Side-chain swaps in a minibinder against an ASCH domain protein

The surface this binder covers is a patch of helices, loops and a little strand on a bacterial ASCH domain-containing protein. It offers a phenylalanine, some valines and isoleucines, two lysines and a few other polar groups. The binder is a helical miniprotein of 88 residues. Every structure and binding effect here comes from computation, not measurement.

The target sequence: MQFTSKLRERIKNGEITTSIRIWKKPHVKSGGVYRMEEGNIVVTSIREISFEDISESLAKESGFNNIVDLVKTAKHGNGQNIYFINFFYEESDN

The starting binder: SIRAIKKLLFKILDLIIAVSKKVEDEEIKSALDELLYAVIKSHQNIGPGTIEDLREKINAMKPYSPESPDLREMYDEVKEAYEEMLRQ

In silico complex, binder last:
């Protein structure tokens, strides 16, 4: 599960805990653990939503200035299914 | 219909991505971003003001049509998806 470099520090700090992805099918699962830098992204939930559920507040919570920037970044390939993902970052121990 | 609006949204999104790779004109990019926003708002809160805003932005697209045959086809697909949405 990849993030742009602009978001990674805020993810590590716990400021960003949501991601919107537009895929053909889910690329992650609830309970999944995915490496990011020195730690891991721990997915707590994933569900399909409609684009009408994407609000300006959700865009800002996800680390974007507005809905348009979020949607442009969320698009991957030819998929048209919108996934709302909750997660947290967990640093590795020594 | 909801299906027709979603089709239009994704045609616009595909066009935005293609333009970002081939065109440097920020005015064109900004106009497409505003169009995408208008479609999203129309789907979220349908009303006379949002429908009129969408119509205005679609009509403005024509002056910014690119010279590239591939991009021109994508602009036409957006226009066709918009017309399809209106028929519903």
């Amino acid at each position: 599960m990849q993030f742009t470099s602009k978001l990674r520090e805020r993810i590590k700090n716990g400021e960003i805990t949501t991601s919107i992805r537009i895929w053909k099918k889910p690329h992650v699962k609830s309970g999944g653990v995915y490496r990011m830098e020195e730690g891991n992204i721990v997915v707590t939930s994933i569900r399909e939503i409609s684009f009408e559920d994407i609000s300006e507040s959700l865009a800002k919570e996800s680390g974007f200035n507005n809905i348009v920037d979020l949607v442009k970044t969320a698009k991957h390939g030819n998929g048209q299914n919108i996934y709302f993902i909750n997660f947290f970052y967990e640093e590795s121990d020594n | 219909s909801i299906r027709a609006i979603k089709k239009l949204l994704f045609k616009i999104l595909d066009l935005i991505i293609a333009v970002s790779k081939k065109v440097e004109d920020e005015e064109i990019k900004s106009a497409l971003d505003e169009l995408l926003y208008a479609v999203i708002k129309s789907h979220q809160n349908i009303g006379p003001g949002t429908i009129e805003d969408l119509r205005e932005k679609i009509n403005a697209m024509k002056p910014y049509s690119p010279e590239s045959p591939d991009l021109r086809e994508m602009y036409d697909e957006v226009k066709e998806a918009y017309e399809e949405m209106l028929r519903q």

At the start, the binder's first helix lays Phe10, Leu13 and Ile17 against target Lys75, which also forms a salt bridge with binder Asp14. Along the second helix, Asp33 pairs with target Lys72, while Leu36, Tyr37 and Ile40 cover target Ile67 and Val68. Binder His43 and Gln44 meet the target around Phe51 and Glu52. Each round makes one or more swaps in the reference, meaning the best design so far, and is judged against it.

Round 1 changes Leu13 to Phe, Leu36 to Gln and Ile40 to Leu, leaving a binder predicted to be far weaker. The original residues make nonpolar contacts from both helices, reaching target Ile67, Val68, Val71 and the two lysines. The variant cannot be placed reliably on the target, so there are no new contacts to read, and no single swap can take the blame.

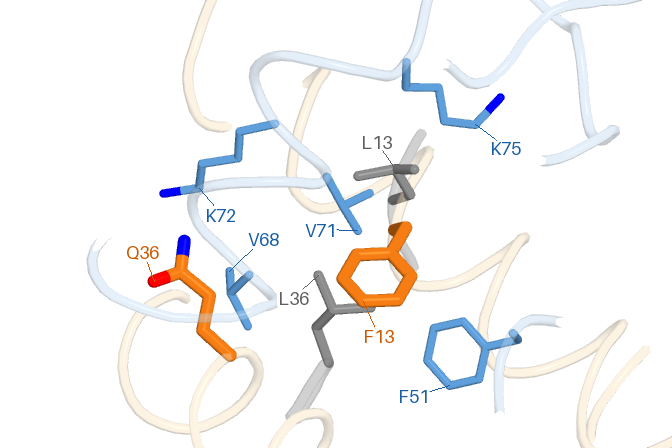
Leu13 to Phe and Leu36 to Gln near target Val68, Val71, Lys72 and Lys75, with old side chains gray, new ones orange and target residues blue. Dashes in these pictures mark polar contacts in a single prediction; a bond that most other predictions lack is treated as absent in the text.

Following Phe10 to Tyr in round 2, the complex shows improved predicted binding. The ring keeps its contacts with target Ile22, Lys75 and Gln80, adds one with Phe51, and now hydrogen bonds to the Gln80 backbone. The added hydroxyl probably helps by finding a partner without costing any packing. This variant becomes the reference.

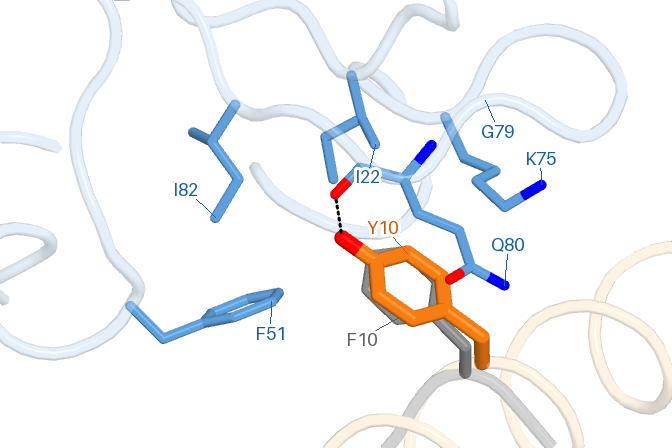
Phe10 to Tyr among target Ile22, Phe51, Lys75 and Gln80.

Here's my read on round 3, Asp33 to Trp: a large loss in predicted affinity. The aspartate forms a salt bridge with target Lys72, which a bulky, uncharged indole cannot do. Lost charge and crowding are both plausible causes, but the variant has no trustworthy bound structure to tell them apart.

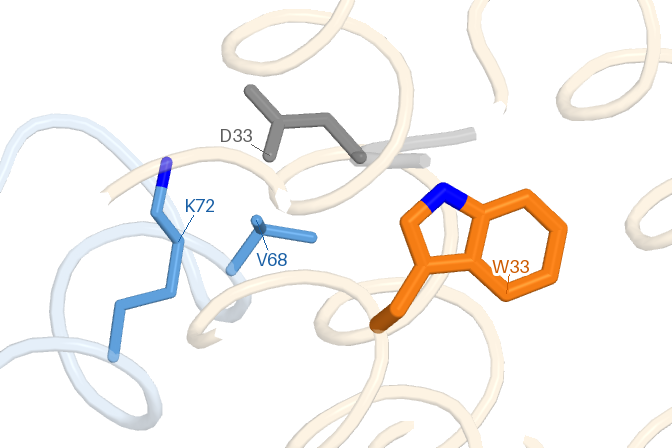
Asp33 to Trp, laid onto the reference pose beside target Val68 and Lys72.

I'd call round 4, binder Glu67 to Leu, neutral for predicted binding. This position lies on the third helix, where neither side chain keeps up any contact with the target. A few contacts come and go elsewhere with no apparent net effect, and the swap is not kept.

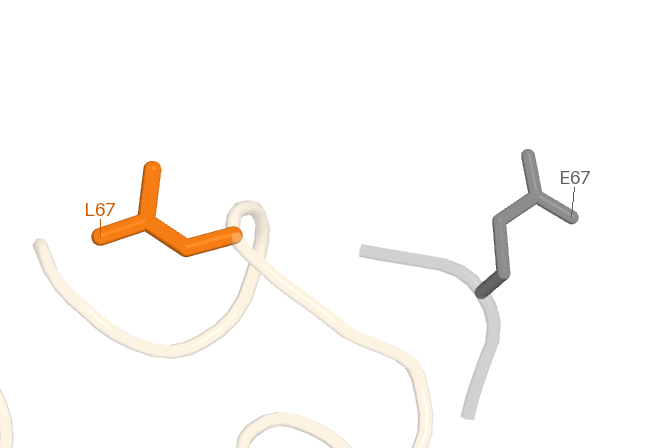
Binder Glu67 to Leu, with the old binder laid onto the new pose and no target residue near enough to draw.

Swapping His43 to Leu in round 5 is expected to make a stronger binder. In the reference, this second-helix histidine rests against target Phe51, and leucine does the same. A fully nonpolar side chain probably suits that phenyl ring better than a polar imidazole does. Binder Ile40 now reaches the ring too, amid other small rearrangements. Leu43 joins Tyr10 in the reference.

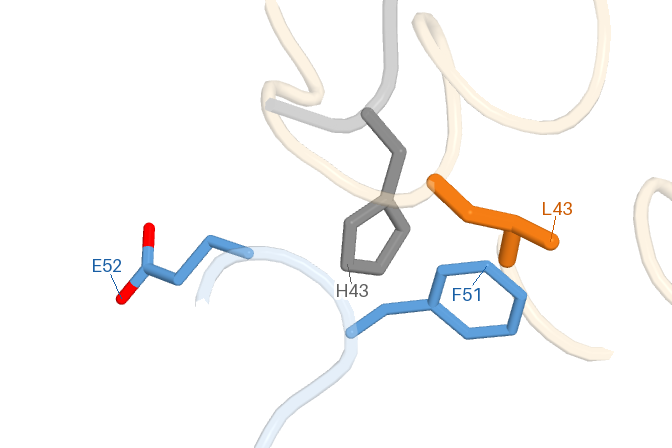
His43 to Leu beside target Phe51 and Glu52.

Round 6 changes Tyr10 to Phe, Ser20 to Asp and Gly47 to Thr, leaving the binder stronger in the model. Position 10 gives up its hydrogen bond to the target backbone, and position 47, in a loop, has no lasting contact either way. On the first helix, Ser20 only grazes target Lys72, whereas Asp20 forms a salt bridge with it. That pairing is a plausible source of the gain, though it is never tested alone. All three swaps carry forward.

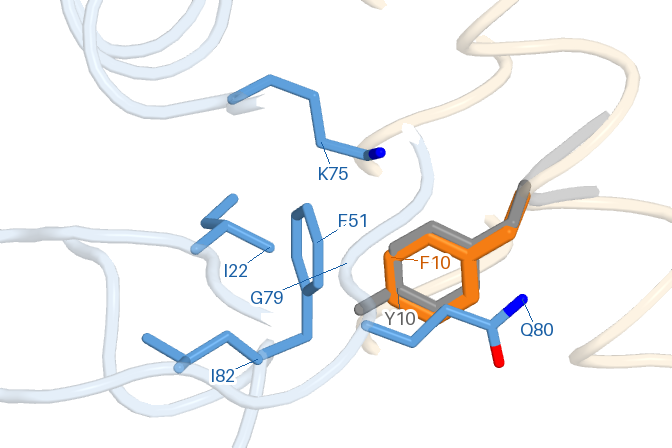
Tyr10 to Phe among target Ile22, Phe51, Lys75 and Gln80.

Following Asp14 to Glu, Ile40 to Met and Gln44 to Trp in round 7, computed binding is badly impaired. Yet Glu14 still pairs with target Lys75, Met40 keeps the same nonpolar neighbors, and Trp44 retains hydrogen bonds to the target backbone while also reaching Ile67. Elsewhere, binder Phe10 loses target Phe51 and binder Tyr37 loses target Ile67, but the contacts do not really explain so large a drop.

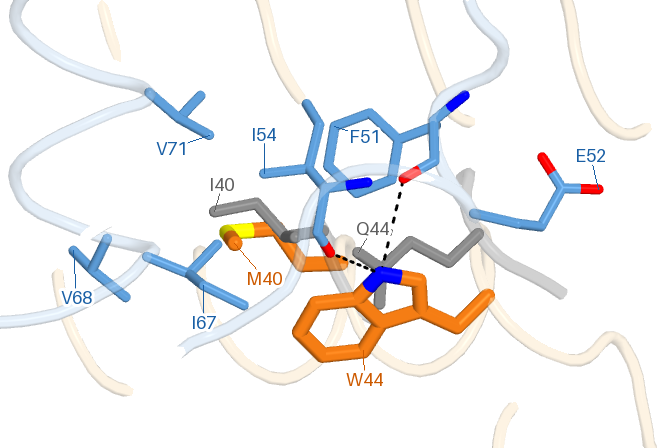
Gln44 to Trp and Ile40 to Met near target Phe51, Ile54, Ile67 and Val71.

My read on round 8, Ile40 to Tyr, is a steep fall in predicted affinity. The isoleucine nestles among target Phe51, Ile67, Val68 and Val71. Tyrosine gains hydrogen bonds to the backbone of target Phe51 and Ile54 but lets go of both valines. It seems that new hydrogen bonds cannot make up for a poorer fit in this hydrophobic cluster.

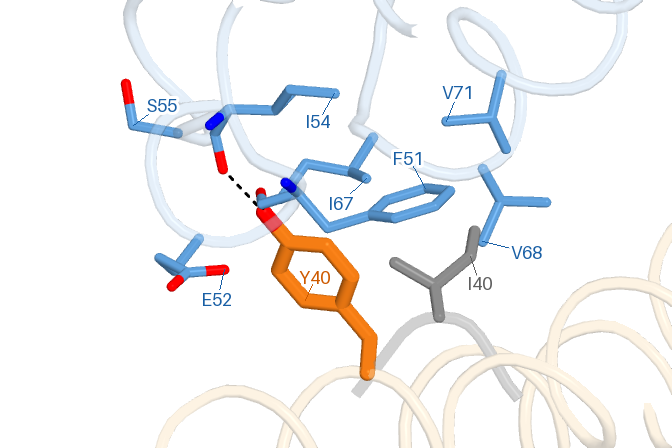
Ile40 to Tyr among target Phe51, Ile54, Ile67, Val68 and Val71.

I'd call round 9, Leu43 to Phe, a loser for modelled binding. Both side chains lean on target Phe51, but the packing around them changes: binder Leu9, Phe10 and Leu13 gain contacts, while Ile17, Leu36 and Tyr37 lose some. The larger, stiffer ring may seat the helices less comfortably. Leu43 stays.

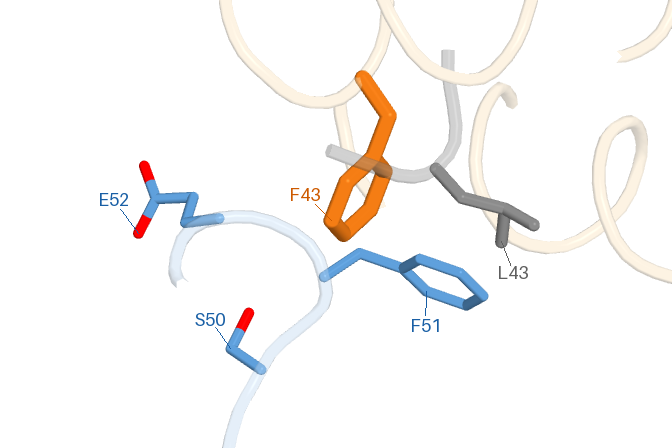
Leu43 to Phe beside target Ser50, Phe51 and Glu52.

Swapping Phe10 to Ile in round 10 is predicted to leave an equally good binder. Isoleucine holds on to target Phe51 and Gln80, though it no longer meets Lys75. A sizeable nonpolar side chain apparently does the job here even without an aromatic ring. With nothing gained, the reference keeps Phe10.

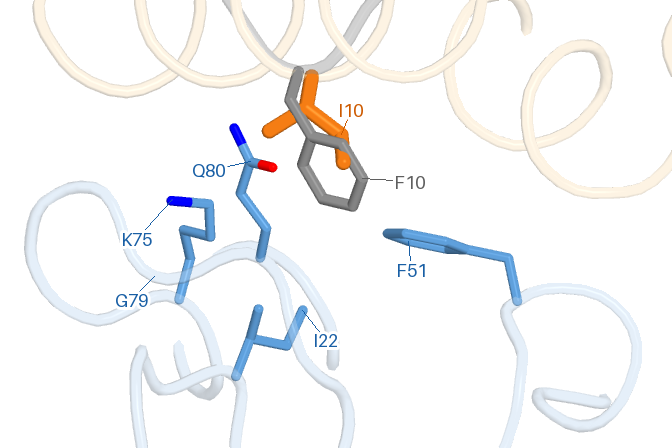
Phe10 to Ile near target Phe51, Lys75 and Gln80.

Round 11, Asp33 to Gln, leaves a far weaker binder by prediction. The salt bridge to target Lys72 disappears, and the glutamine only brushes that lysine and Val68. Because glutamine is polar and much smaller than the tryptophan of round 3, the two results together point toward the missing negative charge. Binder Asp20, the lysine's other partner, does not appear to be enough alone.

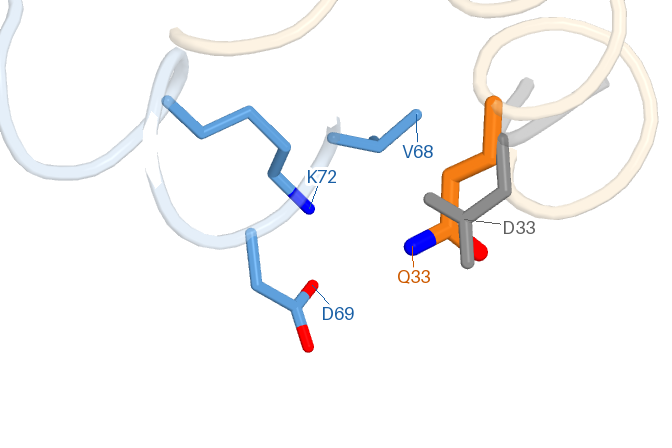
Asp33 to Gln beside target Val68, Asp69 and Lys72.

Following Asp33 to Gly, Ile40 to Val and Leu43 to Lys in round 12, the complex shows much poorer computed binding. The binder shifts on the target. Gly33 cannot pair with target Lys72, Val40 leaves target Ile67, Val68 and Val71, and Lys43 trades target Phe51 for a salt bridge with Glu52. The new ion pair seems a poor exchange for these losses, though each swap's share is unknown.

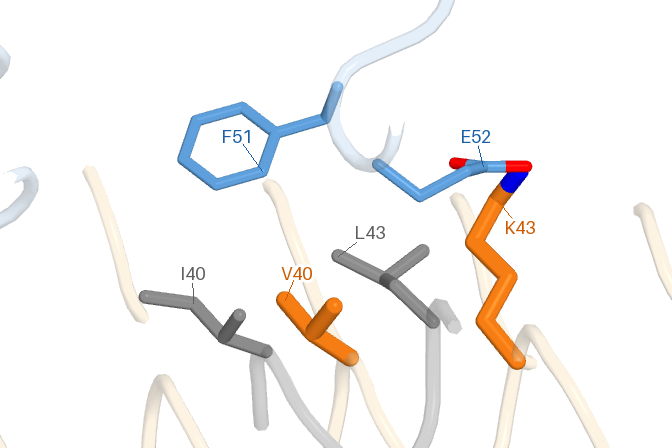
Ile40 to Val and Leu43 to Lys near target Phe51 and Glu52, with the old binder laid onto the new pose.

Here's my read on round 13, Lys7 to His: probably no real difference in predicted affinity. The lysine, early in the first helix, hardly reaches target Gln80, while histidine hydrogen bonds to it. Such a bond at the rim of an interface may be worth little, since water can satisfy the same groups. The reference is unchanged.

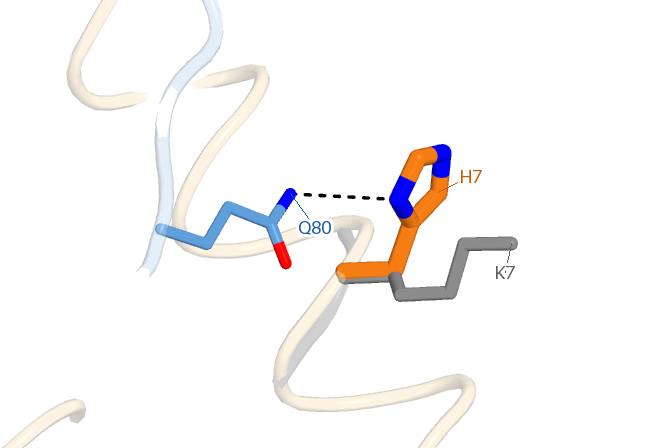
Lys7 to His beside target Gln80.

I'd count round 14, Asp14 to Pro, as a loss for predicted binding. The salt bridge with target Lys75 gives way to glancing contact with that lysine and Gly77. Proline also lacks the backbone amide hydrogen that a helix relies on, so the cost could come from the lost charge, a strained first helix, or both.

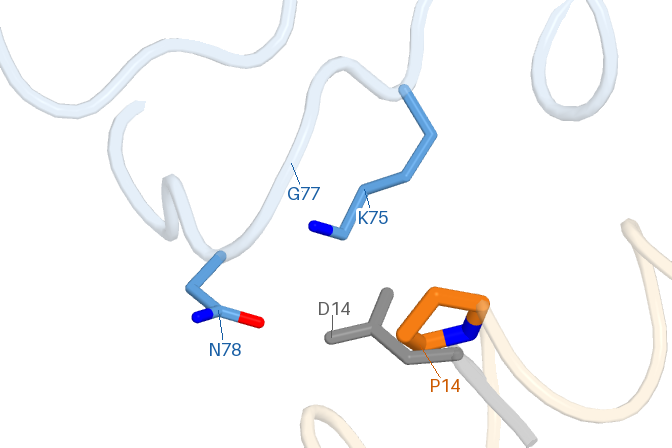
Asp14 to Pro near target Lys75, Gly77 and Asn78.

Swapping Lys7 to Arg, Asp20 to Pro and Gln44 to Ala in round 15 is expected to weaken the binder greatly. Arg7 finds no stable partner, and Pro20 drops the salt bridge to target Lys72. Ala44 still touches target Glu52 but loses the glutamine's hydrogen bonds to the backbone of target Phe51 and Ile54. Either polar loss could matter, as could placing proline in a helix.

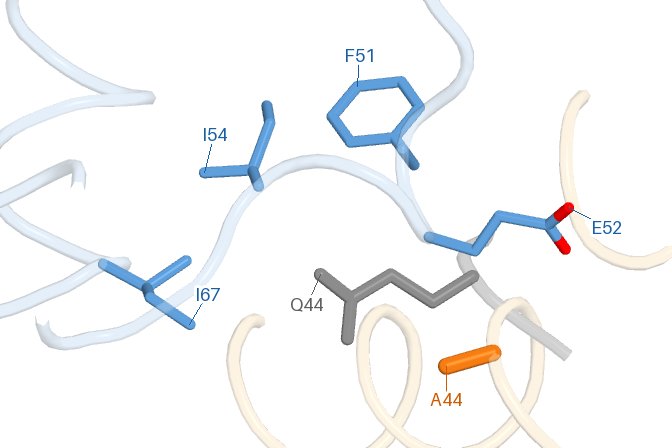
Gln44 to Ala near target Phe51, Glu52 and Ile54.

Round 16 changes Ile17 to Glu, Tyr37 to Trp and Gln44 to Phe, leaving a binder computed to be much weaker. In the reference, Ile17 lies along target Lys72 and Lys75, Tyr37 covers target Ile67 and Val68, and Gln44 bonds to the target backbone. A phenyl ring cannot supply those hydrogen bonds, but with no dependable model of this complex, the cause stays open.

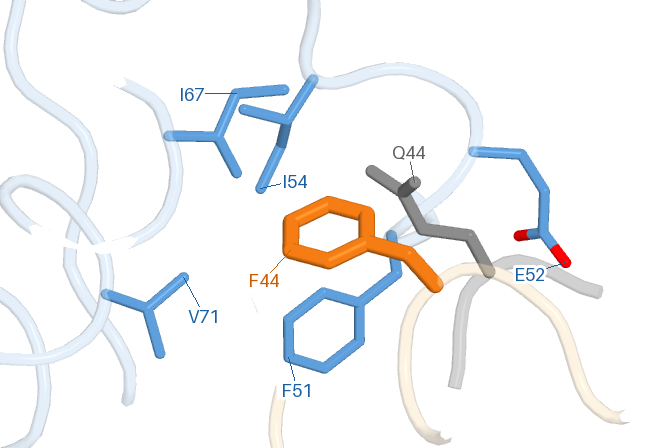
Gln44 to Phe near target Phe51, Glu52, Ile54 and Ile67.

Following Ala4 to Val, Glu26 to Pro and Leu43 to Tyr in round 17, predicted binding is impaired. Positions 4 and 26 make no sustained target contact before or after, and Tyr43 takes over the leucine's place against target Phe51. The result echoes the aromatic swap of round 9, although the other changes might act indirectly through the binder's fold.

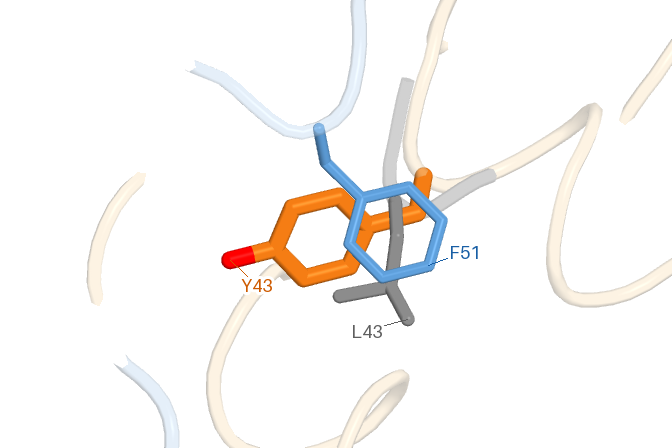
Leu43 to Tyr beside target Phe51.

My read on round 18, Phe10 to Ala, Leu36 to Glu and Ile40 to Val, is a large drop in modelled affinity. Two side chains that touch target Phe51 shrink, and a charge replaces the leucine lying against target Val68 and Lys72. Losing so much nonpolar surface is a likely explanation, but no convincing bound arrangement emerges to confirm it.

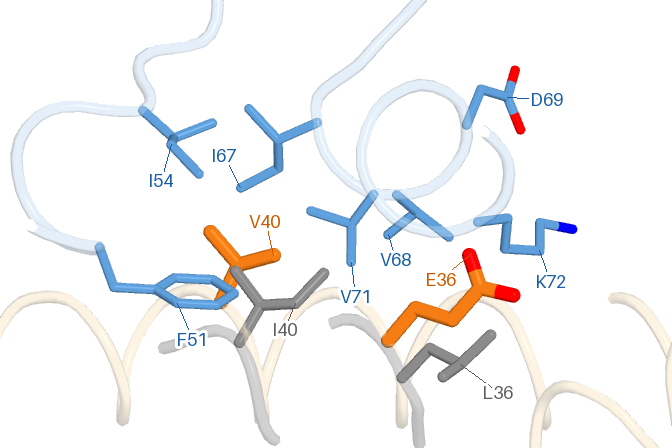
Ile40 to Val and Leu36 to Glu, laid onto the reference pose near target Phe51, Ile67, Val68, Val71 and Lys72.

I'd call round 19, Phe10 to Glu, a heavy loser for predicted binding. Glutamate hydrogen bonds to target Gln80 but abandons the ring's contacts with Phe51 and Lys75. The salt bridge from binder Asp14 to that lysine goes too. Since tyrosine, phenylalanine and isoleucine all serve here, the trouble is probably a charge sitting where nonpolar bulk belongs.

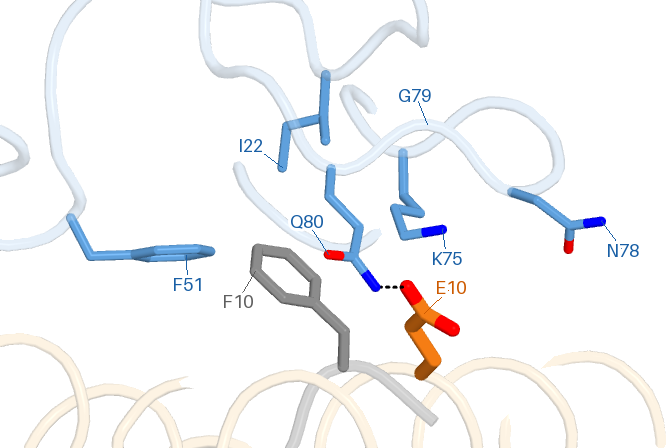
Phe10 to Glu among target Ile22, Phe51, Lys75 and Gln80.

The best design overall is the reference from round 6, predicted to bind far better than the start and modelled with a confident interface. It carries Ser20 to Asp, His43 to Leu and Gly47 to Thr, with position 10 back at phenylalanine.

Its sequence: SIRAIKKLLFKILDLIIAVDKKVEDEEIKSALDELLYAVIKSLQNITPGTIEDLREKINAMKPYSPESPDLREMYDEVKEAYEEMLRQ

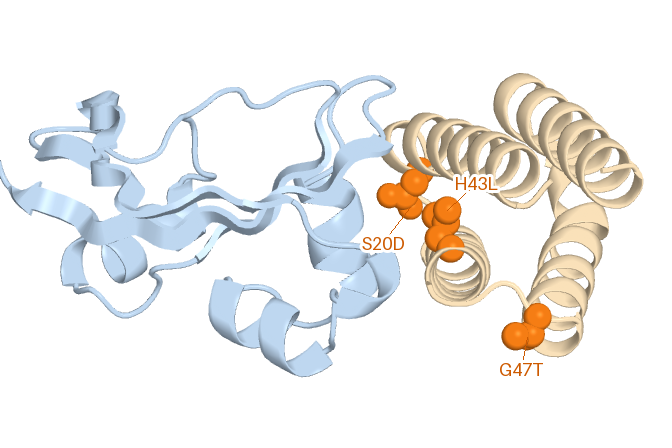
The whole final complex, with the target pale blue, the binder pale orange and the side chains that differ from the start as orange spheres.

So what does this target want? The predictions favor a close-fitting hydrophobic center. Binder Ile40 sits among target Phe51, Ile67, Val68 and Val71, with binder Leu13, Ile17, Leu36 and Tyr37 extending the packing. At binder position 43, leucine does better than histidine or phenylalanine. Position 10 needs a substantial, mostly nonpolar side chain: isoleucine matches phenylalanine, and tyrosine beats phenylalanine in their one direct comparison.

Around that center, the predictions favor acidic partners for the target's lysines, with binder Asp14 facing target Lys75 and binder Asp33 and Asp20 facing target Lys72. The evidence is strongest for Asp33. Binder Gln44 adds hydrogen bonds to the target backbone and looks worth keeping, though like Asp20 it is only ever changed alongside other residues.

The changes to avoid, by these predictions, are removing the charge at binder position 33, putting glutamate at 10 or proline at 14, and placing aromatic rings at 40 or 43. An extra hydrogen bond or salt bridge is unlikely to pay if it costs the nonpolar packing already in place.